Side-chain replacements in a minibinder against a Thermoprotei transcription elongation factor

The starting design was a helical minibinder of 94 residues, modelled against a transcription elongation factor from Thermoprotei.

Target sequence: MGSSSIRGARLGRRKKRRKVVKVVRRLPKIFQCPACGMVALTVSMDEVETETGPSKVAYIICNNPSCCLRAELYGLPMIFEPVDAYSKFVDLYNAGEVGVRFECASEGEERREGE

Starting binder sequence: MSKKQLEELLEIAYYFFRRLRYHFEQINGLNGGGAKMSYEEMMEYFKEKISKYRAFFEKLYKKYKASKEDRKIIEEYIQKHEKEMEEFIKKLAQ

The predicted pose of the binder on its target:
């Protein structure tokens, strides 16, 4: 994503391009993780067939290497977008009503520590 | 329509307003980062989105054969939160 290069401190002319255009098109897909507090939670969605018909599933991953939270939300309405899934996840997480795992992906030969 | 279908629609409405608050907080809150939206920009965005959701709900009312009472329950919920969102936008624009 190249938009991070825009953060020049003093934009001389301000670019005055701060129109709605760059915000309206894309809802944030990187969110604050409720477990670790870092803005590192990604939400992706897929459409799936379930026992009760088509629905959406959300895959929730915290990219903080000290957290690596993982969760899935099933049975979401077809109109949901990632931000809706995020909001529901946070509600369920705070209520203790969603299963989460903490699974960092590096399975390299680094062996683990017996703990 | 069934009780489960009514609850589904209320849940959709709940998360719609929840996501709008999140959206405006991300842009206009203390750590928004970029240029803030004006009151007029927030209201235009809000009206556009709620119009889209109302149209989606009309399709579901037809699909689920919603009764007059079902529609009233959902519409009252939406109207209440629409007013609360307008007040929220006013506060953020100050």
């Amino acid at each position: 994503m190249g938009s991070s290069s825009i953060r020049g401190a003093r934009l001389g002319r301000r670019k005055k391009r701060r129109k709605v255009v760059k915000v309206v098109r894309r809802l944030p897909k990187i969110f604050q993780c409720p477990a670790c507090g870092m803005v590192a939670l990604t939400v992706s969605m897929d459409e799936v067939e379930t026992e009760t018909g088509p629905s959406k599933v959300a895959y929730i991953i915290c990219n903080n290497p000290s957290c690596c939270l993982r969760a899935e939300l099933y049975g979401l309405p077809m109109i949901f977008e990632p931000v809706d899934a995020y909001s529901k996840f946070v509600d369920l997480y705070n209520a203790g009503e969603v299963g989460v795992r903490f699974e960092c992906a590096s399975e390299g030969e680094e062996r683990r520590e017996g703990e | 329509m069934s009780k489960k279908q009514l609850e589904e629609l209320l849940e959709i409405a709940y998360y719609f307003f929840r996501r709008l608050r999140y959206h405006f907080e991300q842009i206009n809150g203390l750590n928004g980062g970029g240029a803030k939206m004006s009151y007029e920009e927030m209201m235009e965005y809000f009206k556009e989105k709620i119009s889209k959701y109302r149209a989606f709900f009309e399709k579901l009312y037809k699909k689920y054969k919603a009764s007059k009472e079902d529609r009233k329950i959902i519409e009252e919920y939406i109207q209440k939160h629409e007013k609360e969102m307008e007040e929220f936008i006013k506060k953020l624009a100050q």

The binder rested mainly on its first helix. There, Glu11, Arg18 and Arg19 formed salt bridges, Tyr14 and Tyr15 hydrogen-bonded to target Asp91, and Ile12, Tyr15, Tyr22 and His23 supplied packing. From helix 2, Tyr53 and Phe56 lay against target Ile79.

All structures and binding effects were computed rather than measured. Each variant was made from the incumbent, the best design at that point. Residues belong to the binder unless identified as the target's.

1. The model estimated that Ile27Leu left binding about the same. In helix 1, isoleucine had made no consistent contact, whereas leucine reached the target's Leu27. This added hydrophobic contact brought no evident advantage, and the replacement was not kept.

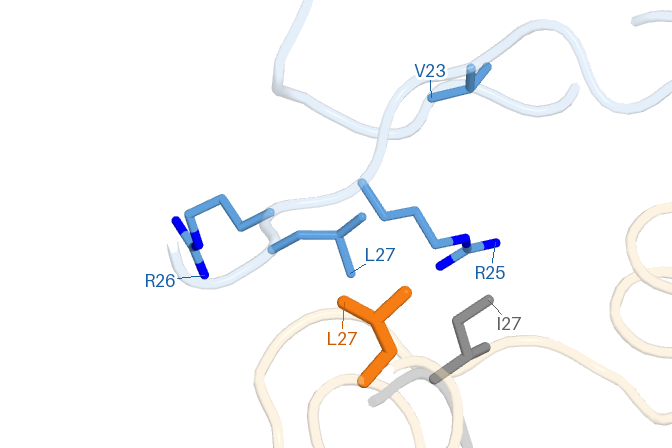
Ile27Leu, with the old side chain gray, the new one orange, and target Val23, Arg25, Arg26 and Leu27 blue. In every panel, a dashed line is a polar contact in that particular model; some don't hold up in repeat predictions, and the text doesn't count them.

2. The variant combining Tyr15Phe and Tyr22Phe was predicted to bind more weakly than the incumbent. Phe15 still lay against target Phe80, Ser87 and Lys88 but lacked the hydroxyl that had bonded to target Asp91. Phe22 retained target Pro28 while losing Phe31, Val83 and Tyr86. Either loss could have mattered, and both tyrosines stayed.

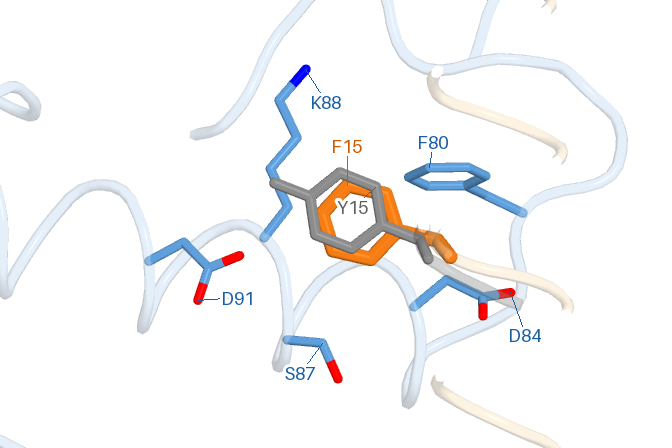
Tyr15Phe beside target Phe80, Ser87, Lys88 and Asp91.

3. Relative to the incumbent, Ile12His made the modelled interaction neither stronger nor weaker. Isoleucine had covered target Pro77 and Ile79; histidine met Ile79 and Phe80 and hydrogen-bonded to Asp84. The binder shifted, gaining contacts that included a hydrogen bond from Lys4 to target Thr52, but losing others, including the links from Tyr15 to target Asp91 and Arg19 to target Glu81. Gains and losses apparently cancelled, and Ile12 stayed.

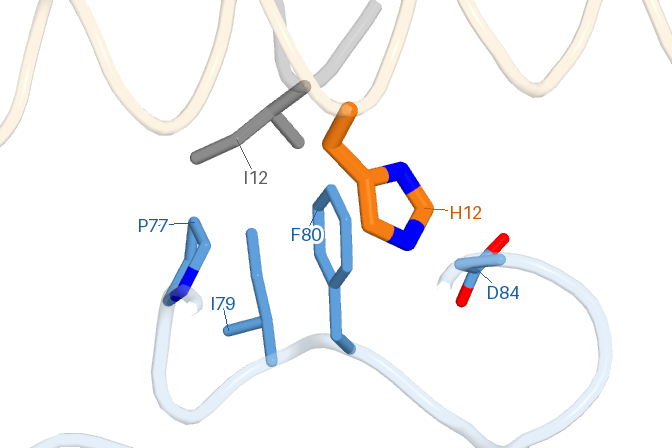
Ile12His among target Pro77, Ile79, Phe80 and Asp84.

4. Predicted affinity after Tyr45Arg and Tyr53Leu stood below that of the incumbent. In helix 2, Arg45 grazed target Val24, where tyrosine had had no stable partner, and Leu53 gave up the packing against target Ile79. A charge near a hydrophobic side chain can be costly, but this comparison could not separate the replacements. The pair was discarded.

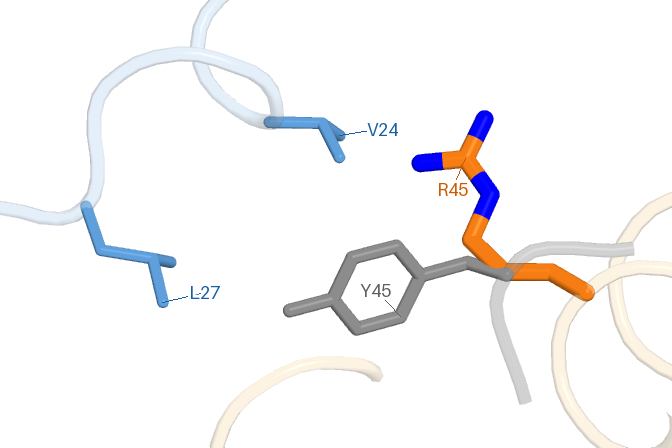
Tyr45Arg near target Val24 and Leu27.

5. Set against Glu11Lys with Tyr15Ala, the incumbent was expected to be much the better binder, and it stayed. The variant could not be placed reliably on the target. Lys11 put a like charge where glutamate had paired with target Lys88, while Ala15 removed a ring that packed against that same lysine. Both changes plausibly undermined this patch.

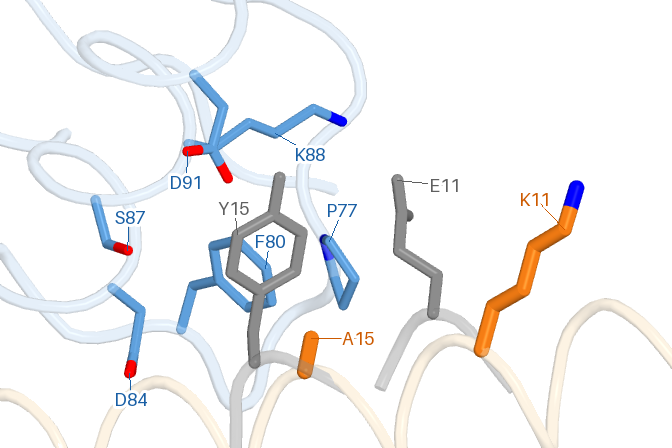
Tyr15Ala and Glu11Lys with target Phe80, Ser87, Lys88 and Asp91.

6. The model estimated that Ile12Leu greatly diminished binding, and it was rejected. No dependable bound arrangement emerged. Leucine matches isoleucine in size but branches farther from the backbone, so the fit against target Pro77 and Ile79 may have depended on shape. Histidine had perhaps been tolerated because it offered a compensating hydrogen bond.

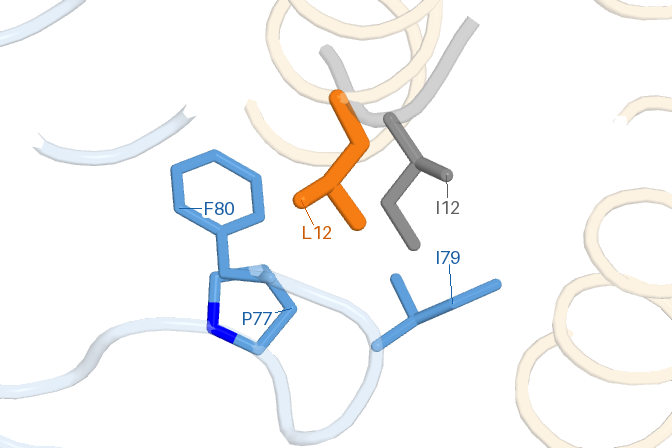
Ile12Leu beside target Pro77, Ile79 and Phe80.

7. The variant carrying Arg19Phe and Tyr53Met was predicted to be a far weaker binder and was dropped. Its position on the target was uncertain. Arg19 had packed against target Val83 and formed salt bridges with Glu81 and Asp84, which phenylalanine cannot do. That loss was a likely cause, although removing the Tyr53 ring from target Ile79 could have contributed.

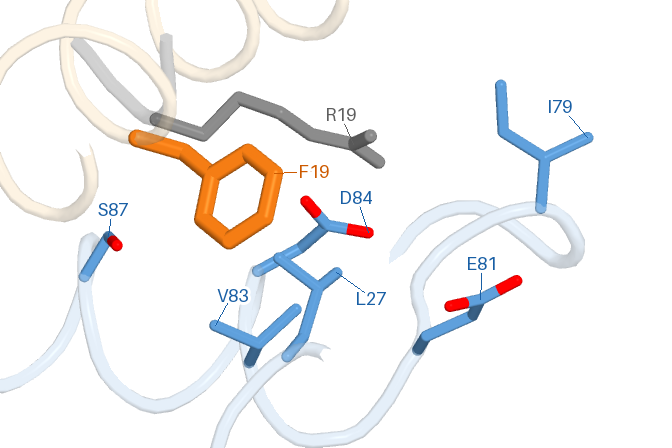
Arg19Phe facing target Glu81, Val83 and Asp84.

8. Relative to the incumbent, Tyr15Leu with Tyr22Glu made the computed interaction far weaker, leaving no trustworthy placement. Leucine could not hydrogen-bond to target Asp91, and glutamate brought charge to the largely nonpolar patch of target Pro28, Phe31, Val83 and Tyr86. Either mismatch might have been responsible; neither replacement was retained.

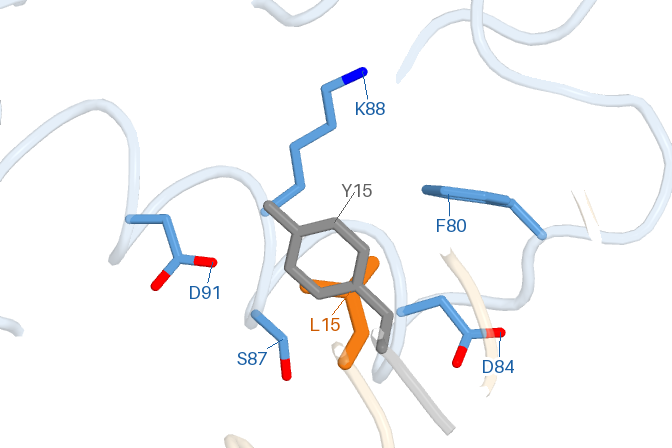
Tyr15Leu with target Phe80, Ser87, Lys88 and Asp91.

9. Predicted affinity after Tyr53Leu alone stood above that of the incumbent, and this variant took its place. Leucine only brushed target Ile79, against which tyrosine had packed, and the binder moved. The smaller side chain may have allowed better seating overall. In hindsight, the decline in variant 4 pointed to Tyr45Arg.

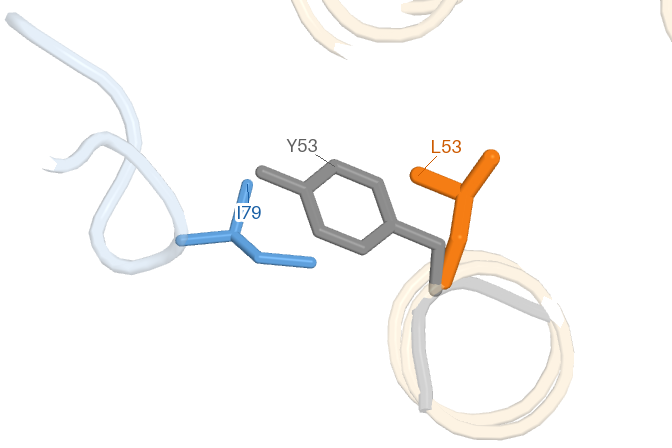
Tyr53Leu beside target Ile79, with the old binder superimposed on the new pose.

10. Against Tyr22Phe with Tyr77Phe, the incumbent was expected to remain the better binder. In a shifted pose, Phe22 kept target Pro28 and Val83 and added Phe31. Position 77, in helix 3, had no lasting target contact with either side chain. The contacts did not explain the decline, and the pair was set aside.

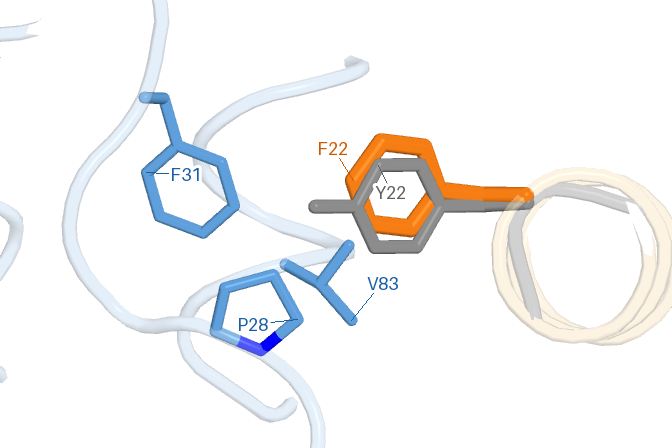
Tyr22Phe with target Pro28, Phe31 and Val83, the old binder overlaid on the new pose.

11. The model estimated that Tyr22Phe alone left binding essentially unchanged, so it was not adopted. Although the binder shifted, either ring lay against target Pro28 and Val83. The hydroxyl thus seemed dispensable here, which implicated Tyr77Phe in the preceding result.

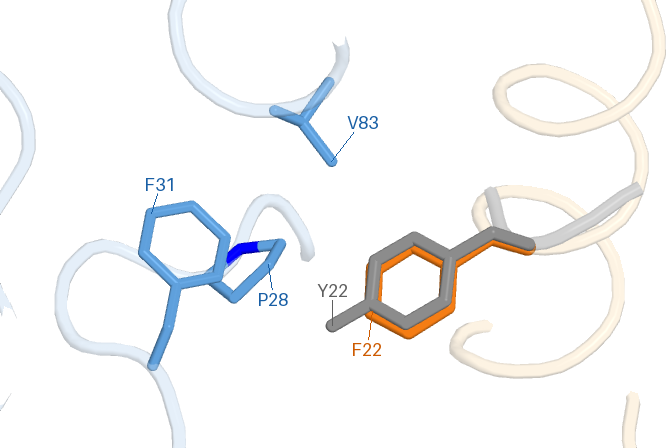
Tyr22Phe beside target Pro28, Phe31 and Val83.

12. The Tyr15Ala variant was predicted to be far weaker than the incumbent and was rejected. No reliable complex was obtained. A methyl group could neither span target Phe80, Ser87 and Lys88 nor bond to Asp91. Made alone, this replacement suggested that Tyr15 anchored helix 1.

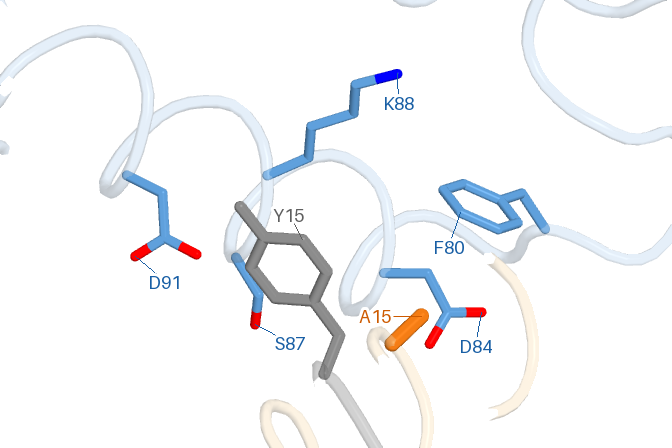
Tyr15Ala opposite target Phe80, Ser87, Lys88 and Asp91.

13. Relative to the incumbent, Ile27Ala with Glu41Asp weakened the modelled interaction. Ile27 by now packed against target Val23, a contact alanine lost. In helix 2, Glu41 had skimmed target Lys19; the shorter aspartate instead skimmed target Arg18 and Val21 as the binder moved. Reduced reach at either position may have loosened the hold on this target helix, and neither change was kept.

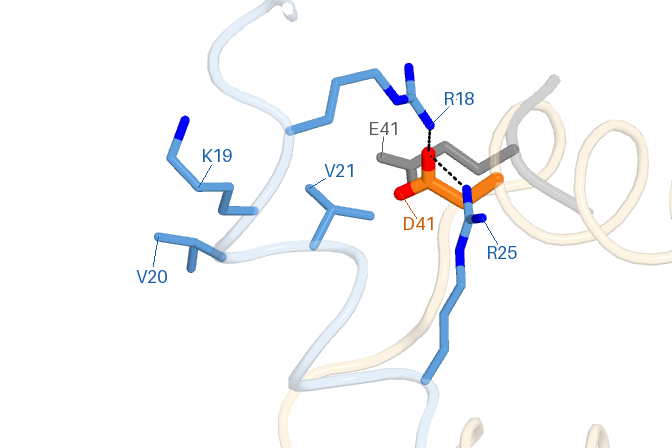
Glu41Asp near target Arg18, Lys19, Val20 and Val21.

14. Computed affinity after Glu41Arg and Glu48Arg stood far below that of the incumbent. Neither arginine found a stable partner, the light contact of Glu41 with target Lys19 disappeared, and in the altered pose Arg19 lost its packing against target Glu81. Helix 2 had become more positive near a target segment rich in lysine and arginine, making repulsion a reasonable explanation. Both glutamates stayed.

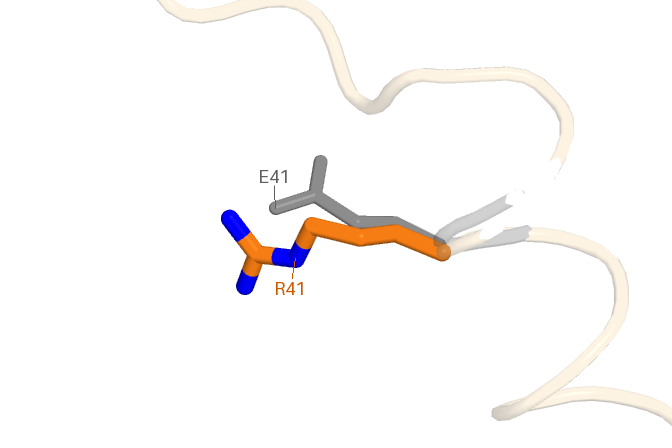
Glu41Arg, with the old binder overlaid on the new pose and no target residue near enough to draw.

15. Compared with Gln26Gly plus Lys49Tyr, the incumbent was expected to bind far better, and it was retained. Glycine lost a glancing contact with target Pro28, while position 49 in helix 2 engaged the target in neither form. The pose changed, bringing Phe16 onto target Ile79. These contacts hardly explained so large a decline; glycine may have destabilized helix 1.

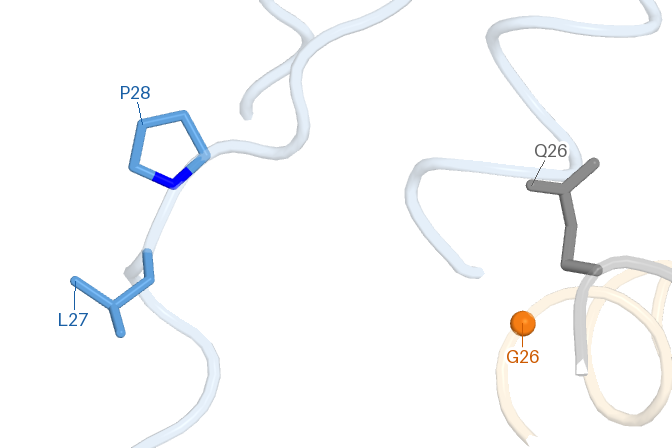
Gln26Gly beside target Leu27 and Pro28.

16. The model estimated that His23Ile with Ala35Pro greatly boosted binding, and this variant became the incumbent. Ile23 met target Leu27 as histidine had, but with a wholly nonpolar side chain. In the loop, where alanine had lacked a partner, Pro35 lightly touched target Lys19, Val23 and Arg26. Elsewhere, Ile27 gained packing against target Val24, Met37 met target Val20, and Glu41 formed a salt bridge with target Lys19. Better hydrophobic matching, a stiffer loop or both may have settled this end of the interface.

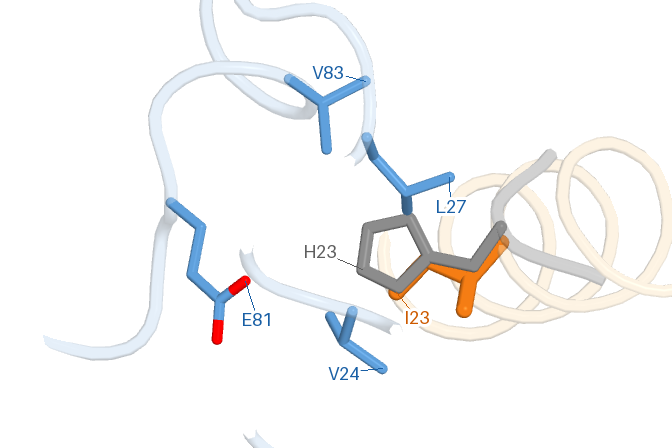
His23Ile among target Val24, Leu27, Glu81 and Val83.

17. The Pro35Leu variant was predicted to be neither stronger nor weaker than the incumbent. Leucine packed against target Lys19 and Val23, which proline had only grazed. Proline was therefore apparently not essential, though added packing might have offset lost rigidity. Pro35 stayed.

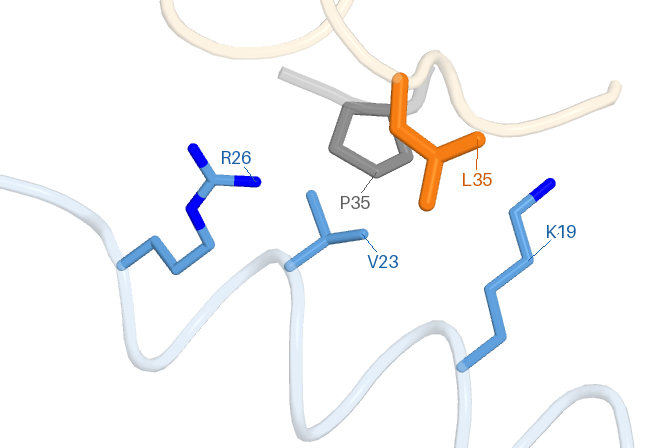
Pro35Leu beside target Lys19, Val23 and Arg26.

18. Relative to the incumbent, Ser51Ala with Tyr77Phe made the predicted interaction weaker, and both were dropped. Neither position, in helices 2 and 3 respectively, held a target contact before or after, and Tyr22 actually gained target Phe31. The contacts offered no explanation, although the recurrence of Tyr77Phe suggested an indirect role for that hydroxyl.

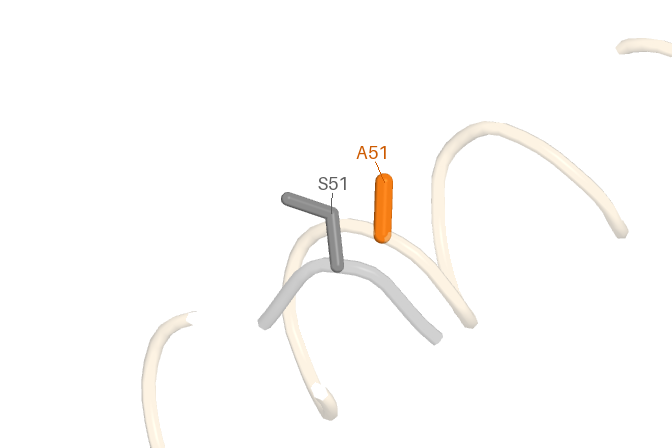
Ser51Ala, with no target residue close enough to show.

19. Predicted affinity after Tyr15Ala, now made in the incumbent carrying Ile23 and Pro35, stood far below that of its parent. Without the ring against target Phe80, Ser87 and Lys88 or the hydrogen bond to Asp91, the binder again had no credible placement. The added contacts around the loop apparently could not substitute for this anchor, and Tyr15 stayed.

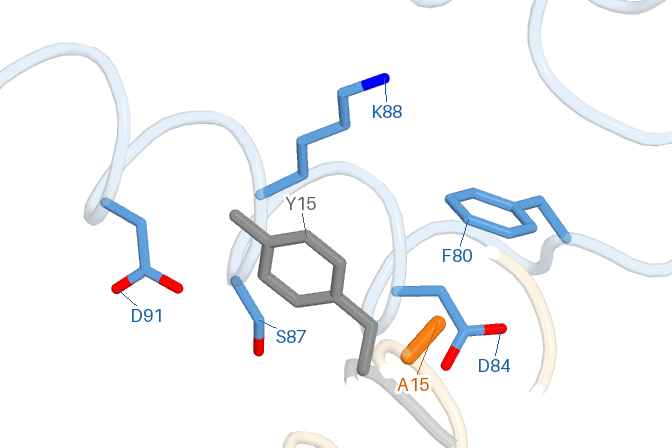
Tyr15Ala with target Phe80, Asp84, Ser87, Lys88 and Asp91.

The best design overall was variant 16, carrying His23Ile, Ala35Pro and Tyr53Leu. It was predicted to bind far better than the starting design, and its interface was modelled with confidence.

Final binder sequence: MSKKQLEELLEIAYYFFRRLRYIFEQINGLNGGGPKMSYEEMMEYFKEKISKLRAFFEKLYKKYKASKEDRKIIEEYIQKHEKEMEEFIKKLAQ

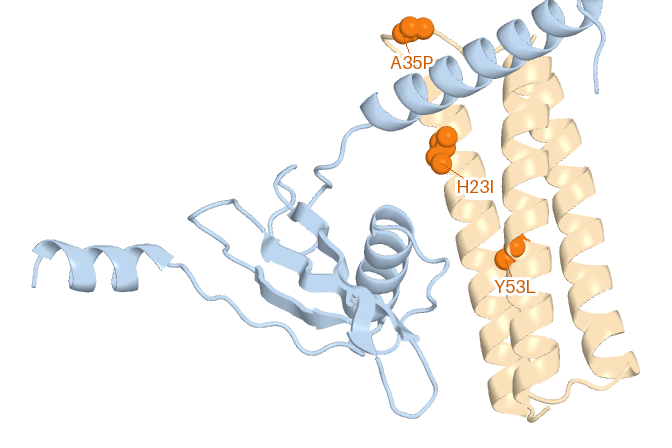
The final complex, with the target pale blue, the binder pale orange and the side chains that differ from the start as orange spheres.

The predictions favored a binder anchored by tyrosine at position 15, its ring against target Phe80, Ser87 and Lys88 and its hydroxyl bonded to Asp91. Complementary charges surrounded it: Glu11 for target Lys88, Arg18 for target Asp91, and Arg19 for target Glu81 and Asp84. Isoleucine suited position 12 beside target Pro77, either tyrosine or phenylalanine served at 22 against target Val83, and leucine was preferred to tyrosine at 53, where it joined Phe56 on target Ile79.

At the other end, the favored design covered target Val20, Val23, Val24 and Leu27 with the hydrophobic surfaces of Ile23, Ile27, Met37 and Tyr45, and accepted proline or leucine at 35. Its Glu41 and Glu48 paired with target Lys19 and Arg17, respectively.

The predictions argued most directly against alanine at 15 and leucine at 12. On the less certain evidence of paired replacements, they also discouraged removing Arg19, adding positive charge at 11, 41, 45 or 48, placing a charge at 22 or glycine at 26, shortening the side chains at 27 and 41, and removing the hydroxyl of Tyr77.